# A minibinder against a GYD domain-containing protein

A leucine projects from a helix of the target, a GYD domain-containing protein, with little around it but alanines, a glycine and other leucines. This largely nonpolar patch and the strand beside it formed the site for a three-helix minibinder of 64 residues.

Target sequence: MPRYIVTGCYTPSAMKAMIESPGDREAAARAIVEAAGGALESYYLTTGDSDFAIQVTIDDASSLLAGLLATGASGTVSNLKTVRAFTSDEFTAMQKKAGGIAKSYKAPGN

Starting binder sequence: SERVREFRRYVAQMISDPGFGFTEKELRDLYDSFRENAKESRGDREKRQVLLSAAEVILESLNS

This is the structural model for those sequences.
Amino acid sequence: MPRYIVTGCYTPSAMKAMIESPGDREAAARAIVEAAGGALESYYLTTGDSDFAIQVTIDDASSLLAGLLATGASGTVSNLKTVRAFTSDEFTAMQKKAGGIAKSYKAPGN
Amino acid sequence: SERVREFRRYVAQMISDPGFGFTEKELRDLYDSFRENAKESRGDREKRQVLLSAAEVILESLNS
């Protein structure tokens, strides 16, 4: 199942609403991701240029984009960035595959 | 608006990144979905404009 990391900011109006009515933002994020057919693997409130970082696994990236845009269009979040992510084990497998291909490559000259 | 331009850029980045691998059918389905959601959002002008701009980005990609 493909993995993605999503970062973004809460808008000023969303932050005000959350302060006035505190709630479990991880549960809210999980509900959206599950409605899109995925799983929420982690949720963090962060310092720096973004307010949150989440990790999502989902087979259908189009459903992820639709859910994220709907959330953004509602005025809750801004500054969204999404990247495809791979685990350390997946990267190790990629390294081993690249090594096998490189051994088969016949370099020009000597 | 700035928010419309922001989400337009976000959609453009996602659909152009080969790591996401959107098919033409998926892009057409997204286009239809954003247009339909925009019709259902007539009480919220900015939400409607974000959705229509996102649909426009997808259409530009399908025509390129």
């Amino acid at each position: 199942m493909p993995r993605y990391i999503v970062t973004g900011c809460y808008t000023p109006s969303a932050m005000k609403a959350m302060i006035e009515s505190p709630g479990d933002r991880e549960a809210a994020a999980r509900a959206i991701v599950e409605a899109a057919g995925g799983a929420l693997e982690s949720y963090y409130l962060t310092t720096g240029d973004s307010d949150f970082a989440i990790q999502v696994t989902i087979d259908d990236a189009s459903s992820l984009l639709a859910g994220l845009l709907a959330t953004g269009a509602s005025g809750t979040v801004s500054n969204l960035k999404t990247v495809r992510a791979f685990t350390s084990d997946e990267f190790t497998a990629m390294q081993k595959k690249a090594g096998g291909i490189a051994k088969s490559y016949k370099a020009p000259g000597n | 608006s700035e928010r419309v331009r922001e989400f337009r850029r976000y959609v453009a980045q996602m659909i152009s990144d080969p790591g996401f691998g959107f098919t033409e059918k998926e892009l057409r389905d997204l286009y239809d979905s954003f247009r339909e959601n925009a019709k259902e959002s007539r009480g919220d002008r900015e939400k409607r404009q974000v959705l229509l701009s996102a649909a426009e980005v997808i259409l530009e990609s399908l025509n390129s």

All structures and changes in binding described here were computed, and none was measured. In the starting model, that leucine, target L69, met side chains from all three binder helices. Each design was made from the running best, initially the starting binder, and compared with it.

## Along the target helix

The first design combined F22V and L30Y. Binder F22, in the loop after helix 1, had rested on target A61, S62 and L65, and binder L30, in helix 2, on target S62 and A66. The pair was a predicted regression from the running best and was dropped. The model could not place this binder reliably, so there were no new contacts to read. Valine may have been too small or tyrosine too bulky, but neither mutation could be blamed alone.

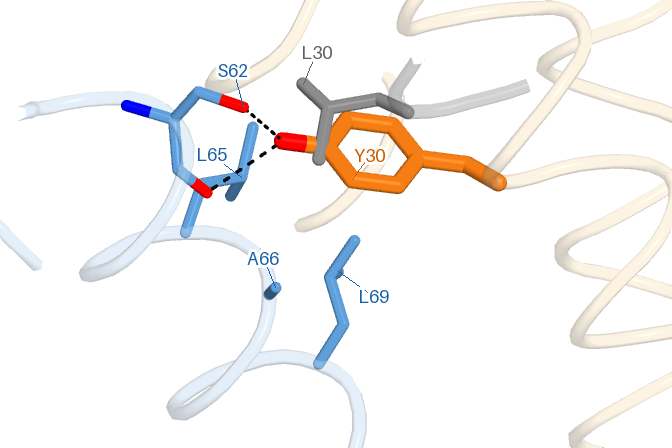
L30Y is shown with the old side chain in gray, the new one in orange, and target S62, L65, A66 and L69 in blue. Only one of the repeated predictions is pictured each time, with dashes for its possible hydrogen bonds; the discussion ignores those that don't recur across predictions.

F7N replaced a helix 1 phenylalanine that lay against target L69, G72 and L80. The binder with F7N was a far stronger predicted hit and became the running best. Asparagine kept the contacts with L69 and G72 and hydrogen-bonded to the G72 backbone. Binder R3 gave up its own bond there and settled against target A73 and G75, while binder E6 lost its contacts with target S78 and N79. Glycine leaves the backbone accessible, which probably suited a compact amide better than a ring.

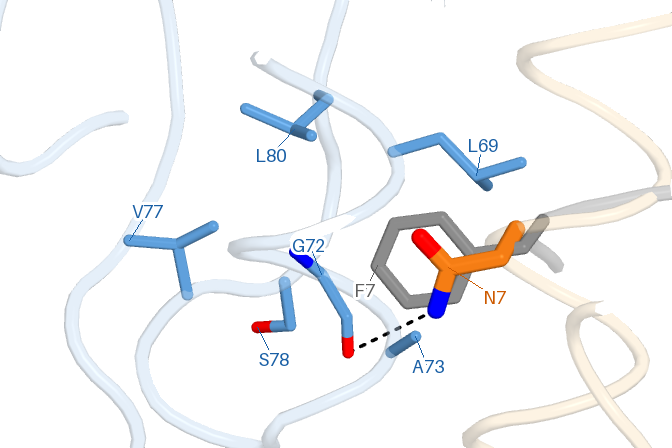
F7N is shown with target L69, G72, A73 and L80.

V50L enlarged a helix 3 valine that sat against target A73. Predicted binding showed a large loss relative to the running best, so valine stayed. No dependable bound arrangement emerged. Possibly the extra carbon did not fit where the helices approached closely.

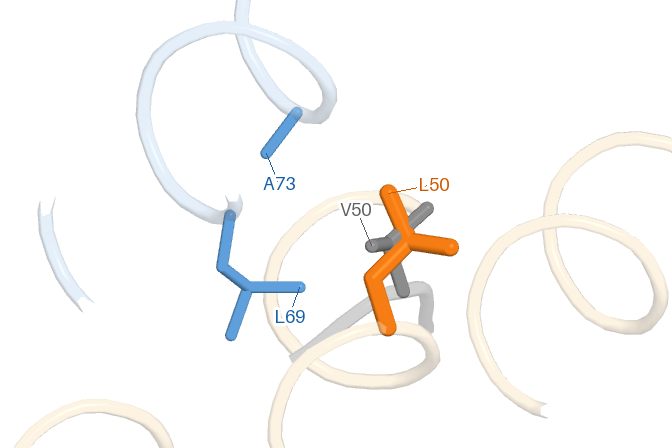
V50L is shown with target L69 and A73.

One turn away, binder K47 also leaned on target A73. After K47V, the binder was predicted to hold on about as tightly as the running best, and lysine was retained. Valine still reached A73, and binder V50 picked up target L69. The contact apparently needed only hydrocarbon, which a lysine stem also supplies.

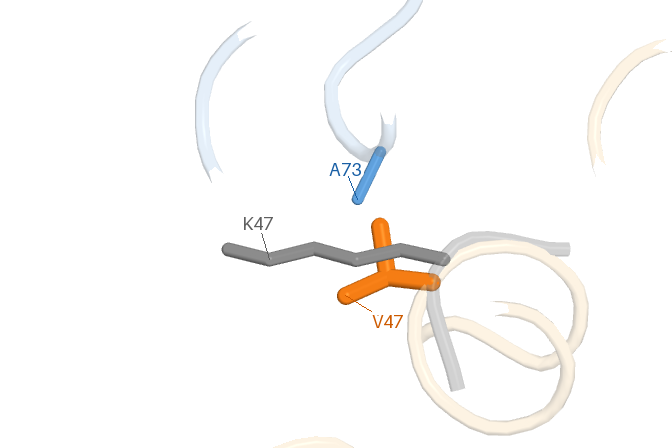
K47V is shown beside target A73.

N7S shortened the binder asparagine that touched target L69 and G72 and bonded to the G72 backbone. With serine present, the modelled hold loosened greatly, and N7 stayed. Serine only grazed L69, and binder K47 came off target A73, although binder E6 regained its bond to target N79. Since both phenylalanine and serine fared much worse than asparagine, the position seemed to need a particular reach and shape.

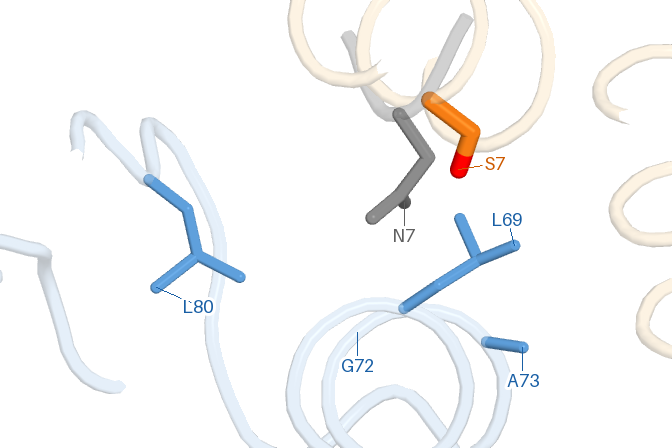
N7S is shown with target L69, G72, A73 and L80.

E26D trimmed a helix 2 glutamate whose negative charge lay near that of target D60. It was a predicted improvement and became the running best. Aspartate brushed target S62, and binder F22 lay against target L65, as it had in the starting model. The shorter side chain may have eased the repulsion, though it carried the same charge.

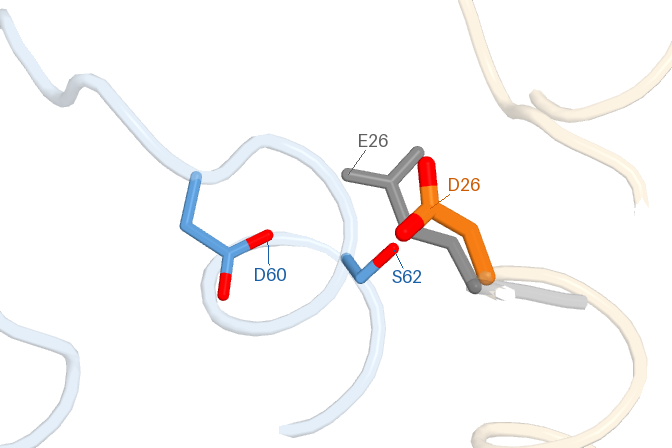
E26D is shown with target D60 and S62.

## The target strand and the binder loop

Y10L replaced a helix 1 tyrosine that spanned target L65, L68, L80, K81 and T82 and hydrogen-bonded to T82. This binder was a comparable hit in the prediction, and the running best kept tyrosine. Leucine reached only L68 and L80, but binder V11 gained target L65, and binder M14 gained target L64 and L68. Closer packing by these neighbours may have offset the missing ring and bond.

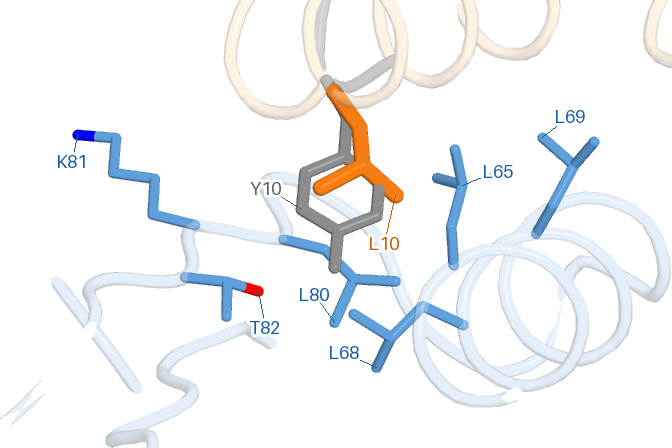
Y10L is shown with target L65, L68, L80, K81 and T82.

M14I put a branched side chain where a helix 1 methionine touched target L65 and T82. The computed result was parity with the running best, so methionine remained. Isoleucine made the same contacts, suggesting that either nonpolar shape would serve. Binder A54 gained target L69, while binder N7 lost its bond to target G72, a hint that this bond was not the whole of asparagine's advantage.

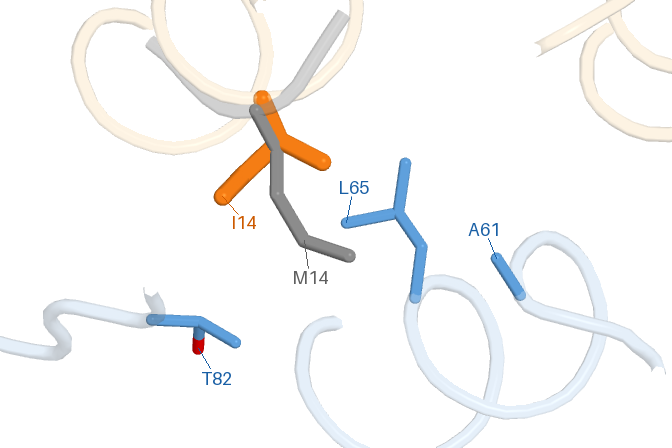
M14I is shown with target A61, L65 and T82.

In the binder loop, F20 lay across target Y4, T82, V83 and R84. After F20M, the binder was predicted to hold on more tightly, and the mutation was carried forward. Methionine kept Y4, T82 and V83 but not R84, and binder M14 reached target L64. A flexible nonpolar chain perhaps followed the strand surface better than a rigid ring.

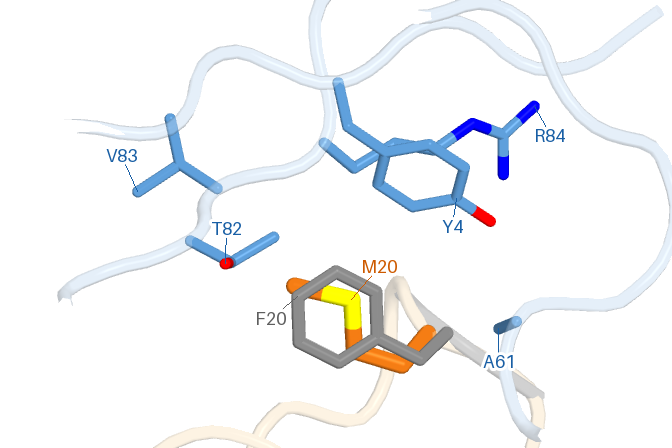
F20M is shown with target Y4, T82, V83 and R84.

## The nonpolar centre and its borders

F34K introduced a charge in helix 2, where phenylalanine covered target A66 and L69. With lysine there, the predicted hold loosened, and F34 was kept. Lysine still touched L69 but lost A66. The likely costs were poorer coverage and a charged group beside a nonpolar surface.

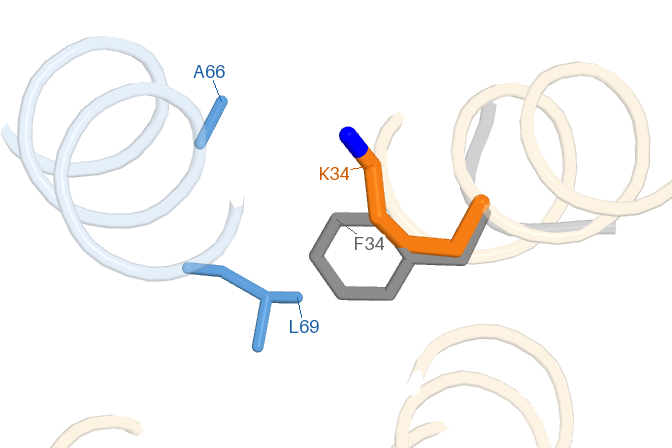
F34K is shown with target A66 and L69.

E6D shortened a helix 1 glutamate that hydrogen-bonded to the backbone of target N79. The design was a computed improvement and took over as the running best. Aspartate preserved the bond and also nestled against target S78, while binder R9 formed a bond to the backbone of target L80. The shorter side chain may have let helix 1 sit more snugly against this target loop.

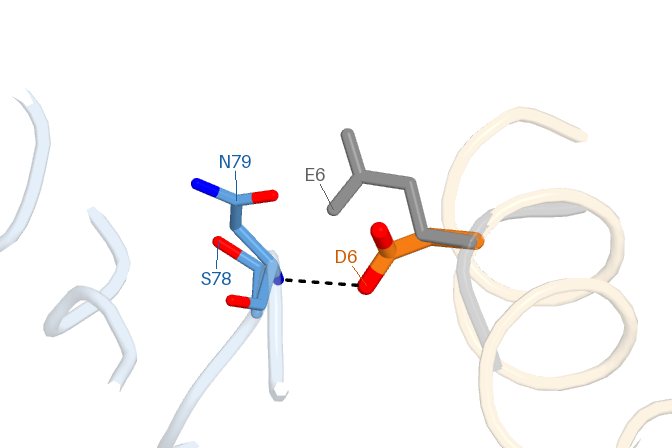
E6D is shown with target S78 and N79.

M20E and D26P came together. Binder M20 had rested on target Y4, T82 and V83, and binder D26, in the current model, lay near the like charge of target D60. This binder was a far weaker predicted hit and was set aside. Glutamate traded the methionine's packing for a salt bridge with target R84, proline skimmed target S62, and binder V11 gained target L65. Lost nonpolar contact could explain the result, as could proline disturbing helix 2, but the two effects were not separated.

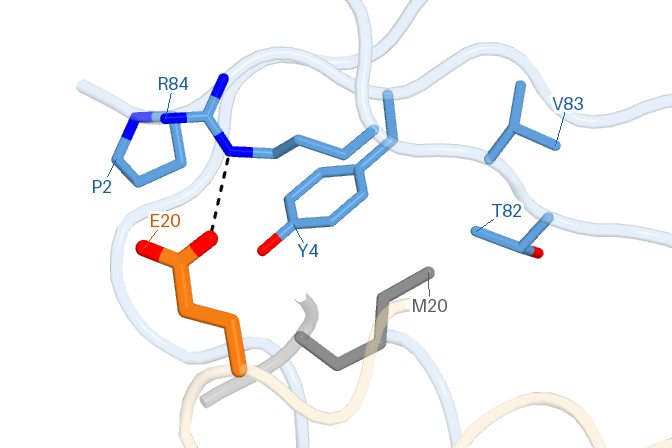
M20E is shown with target Y4, T82, V83 and R84.

## Helix 3 and the rim

S61H changed a helix 3 serine that made no lasting contact with the target. Predicted binding came out level with the running best, and serine stayed. Histidine found no steady partner either, presumably because the position lay too far from the interface.

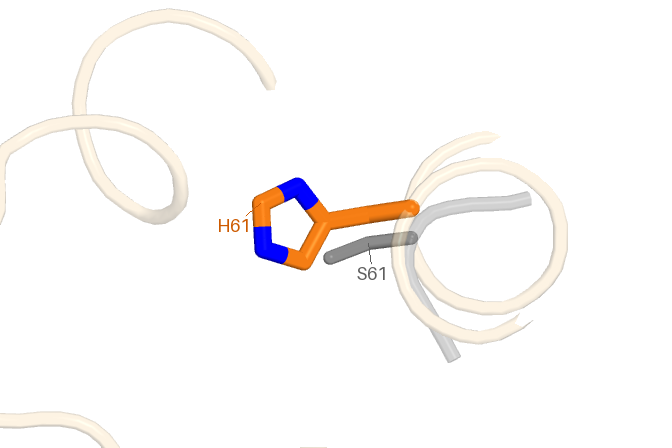
S61H is shown, with no target residue near enough to be drawn.

In the binder loop, G19 hydrogen-bonded through its backbone to target R84. After G19Y, the binder was expected to hold on about as tightly as the running best, which kept its glycine. Tyrosine lay against R84 in place of the backbone bond, plausibly an even exchange.

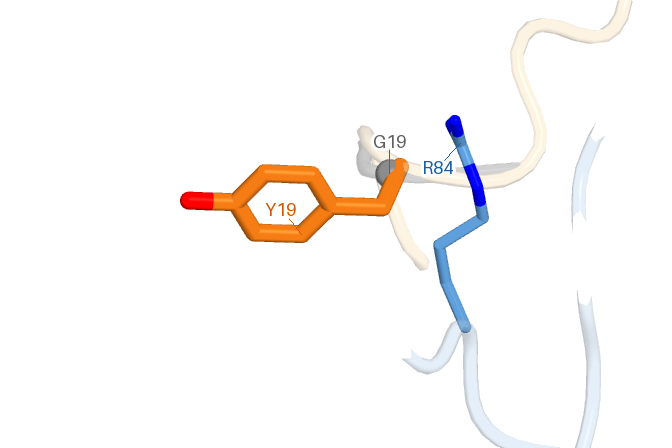
G19Y is shown beside target R84.

K47I again replaced the helix 3 lysine that leaned on target A73. With isoleucine present, the modelled hold was essentially unchanged, and the mutation was not kept. Isoleucine touched A73 as lysine and valine had, consistent with a tolerant position. Binder R9 lost its bond to target L80, so that bond was probably dispensable.

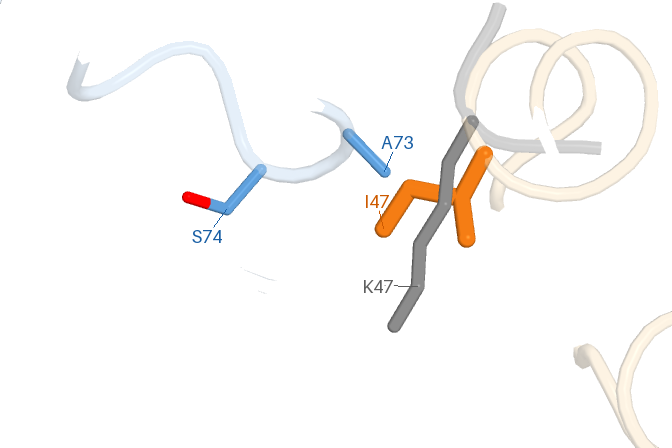
K47I is shown with target A73 and S74.

S33L and L51Y were made together. Binder S33, in helix 2, had no persistent target contact, and binder L51, in helix 3, only grazed target L69. The pair was a predicted improvement on the running best, and both were kept. Tyrosine covered target L69 and A73, the new leucine lightly touched target A66, and binder F34 gained target L65. Fuller burial of the target helix was the likely reason, though neither mutation was tested alone.

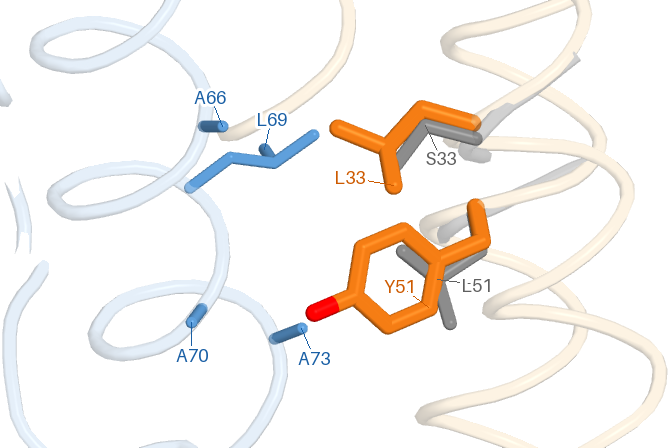
L51Y and S33L are shown with target A66, L69, A70 and A73.

## The whole interface

That design was the best overall, with far better predicted binding than the start. It carried E6D, F7N, F20M, E26D, S33L and L51Y.

Final binder sequence: SERVRDNRRYVAQMISDPGMGFTEKDLRDLYDLFRENAKESRGDREKRQVYLSAAEVILESLNS

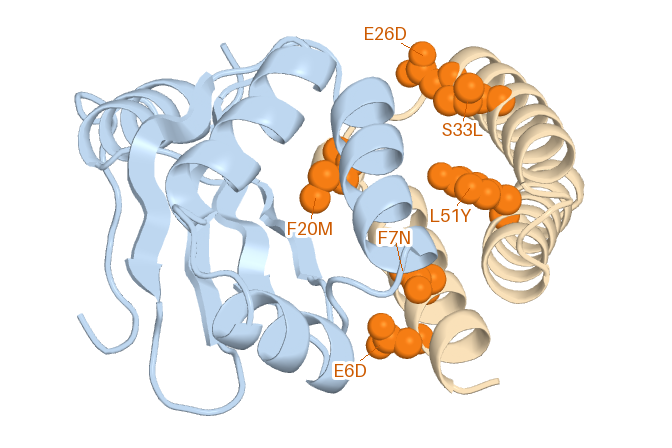
The final complex is shown with the target in pale blue, the binder in pale orange, and side chains that differ from the start as orange spheres.

The predictions favored nonpolar cover over target L65, A66, L69 and A73, supplied by binder V11, F34, V50 and Y51, with binder F22 and L30 continuing it toward target S62. At the accessible backbone of target G72 and N79, they favored compact polar side chains, asparagine at binder position 7 and aspartate at 6. Along the strand around target T82, binder Y10, M14 and M20 carried the packing, with methionine preferred to phenylalanine at 20. Near target D60, aspartate did better than glutamate at binder position 26.

Binder positions 10, 14, 19, 47 and 61 tolerated the substitutions tried. The predictions argued against phenylalanine or serine at 7, leucine at 50 and lysine at 34, and against the pairs F22V with L30Y and M20E with D26P.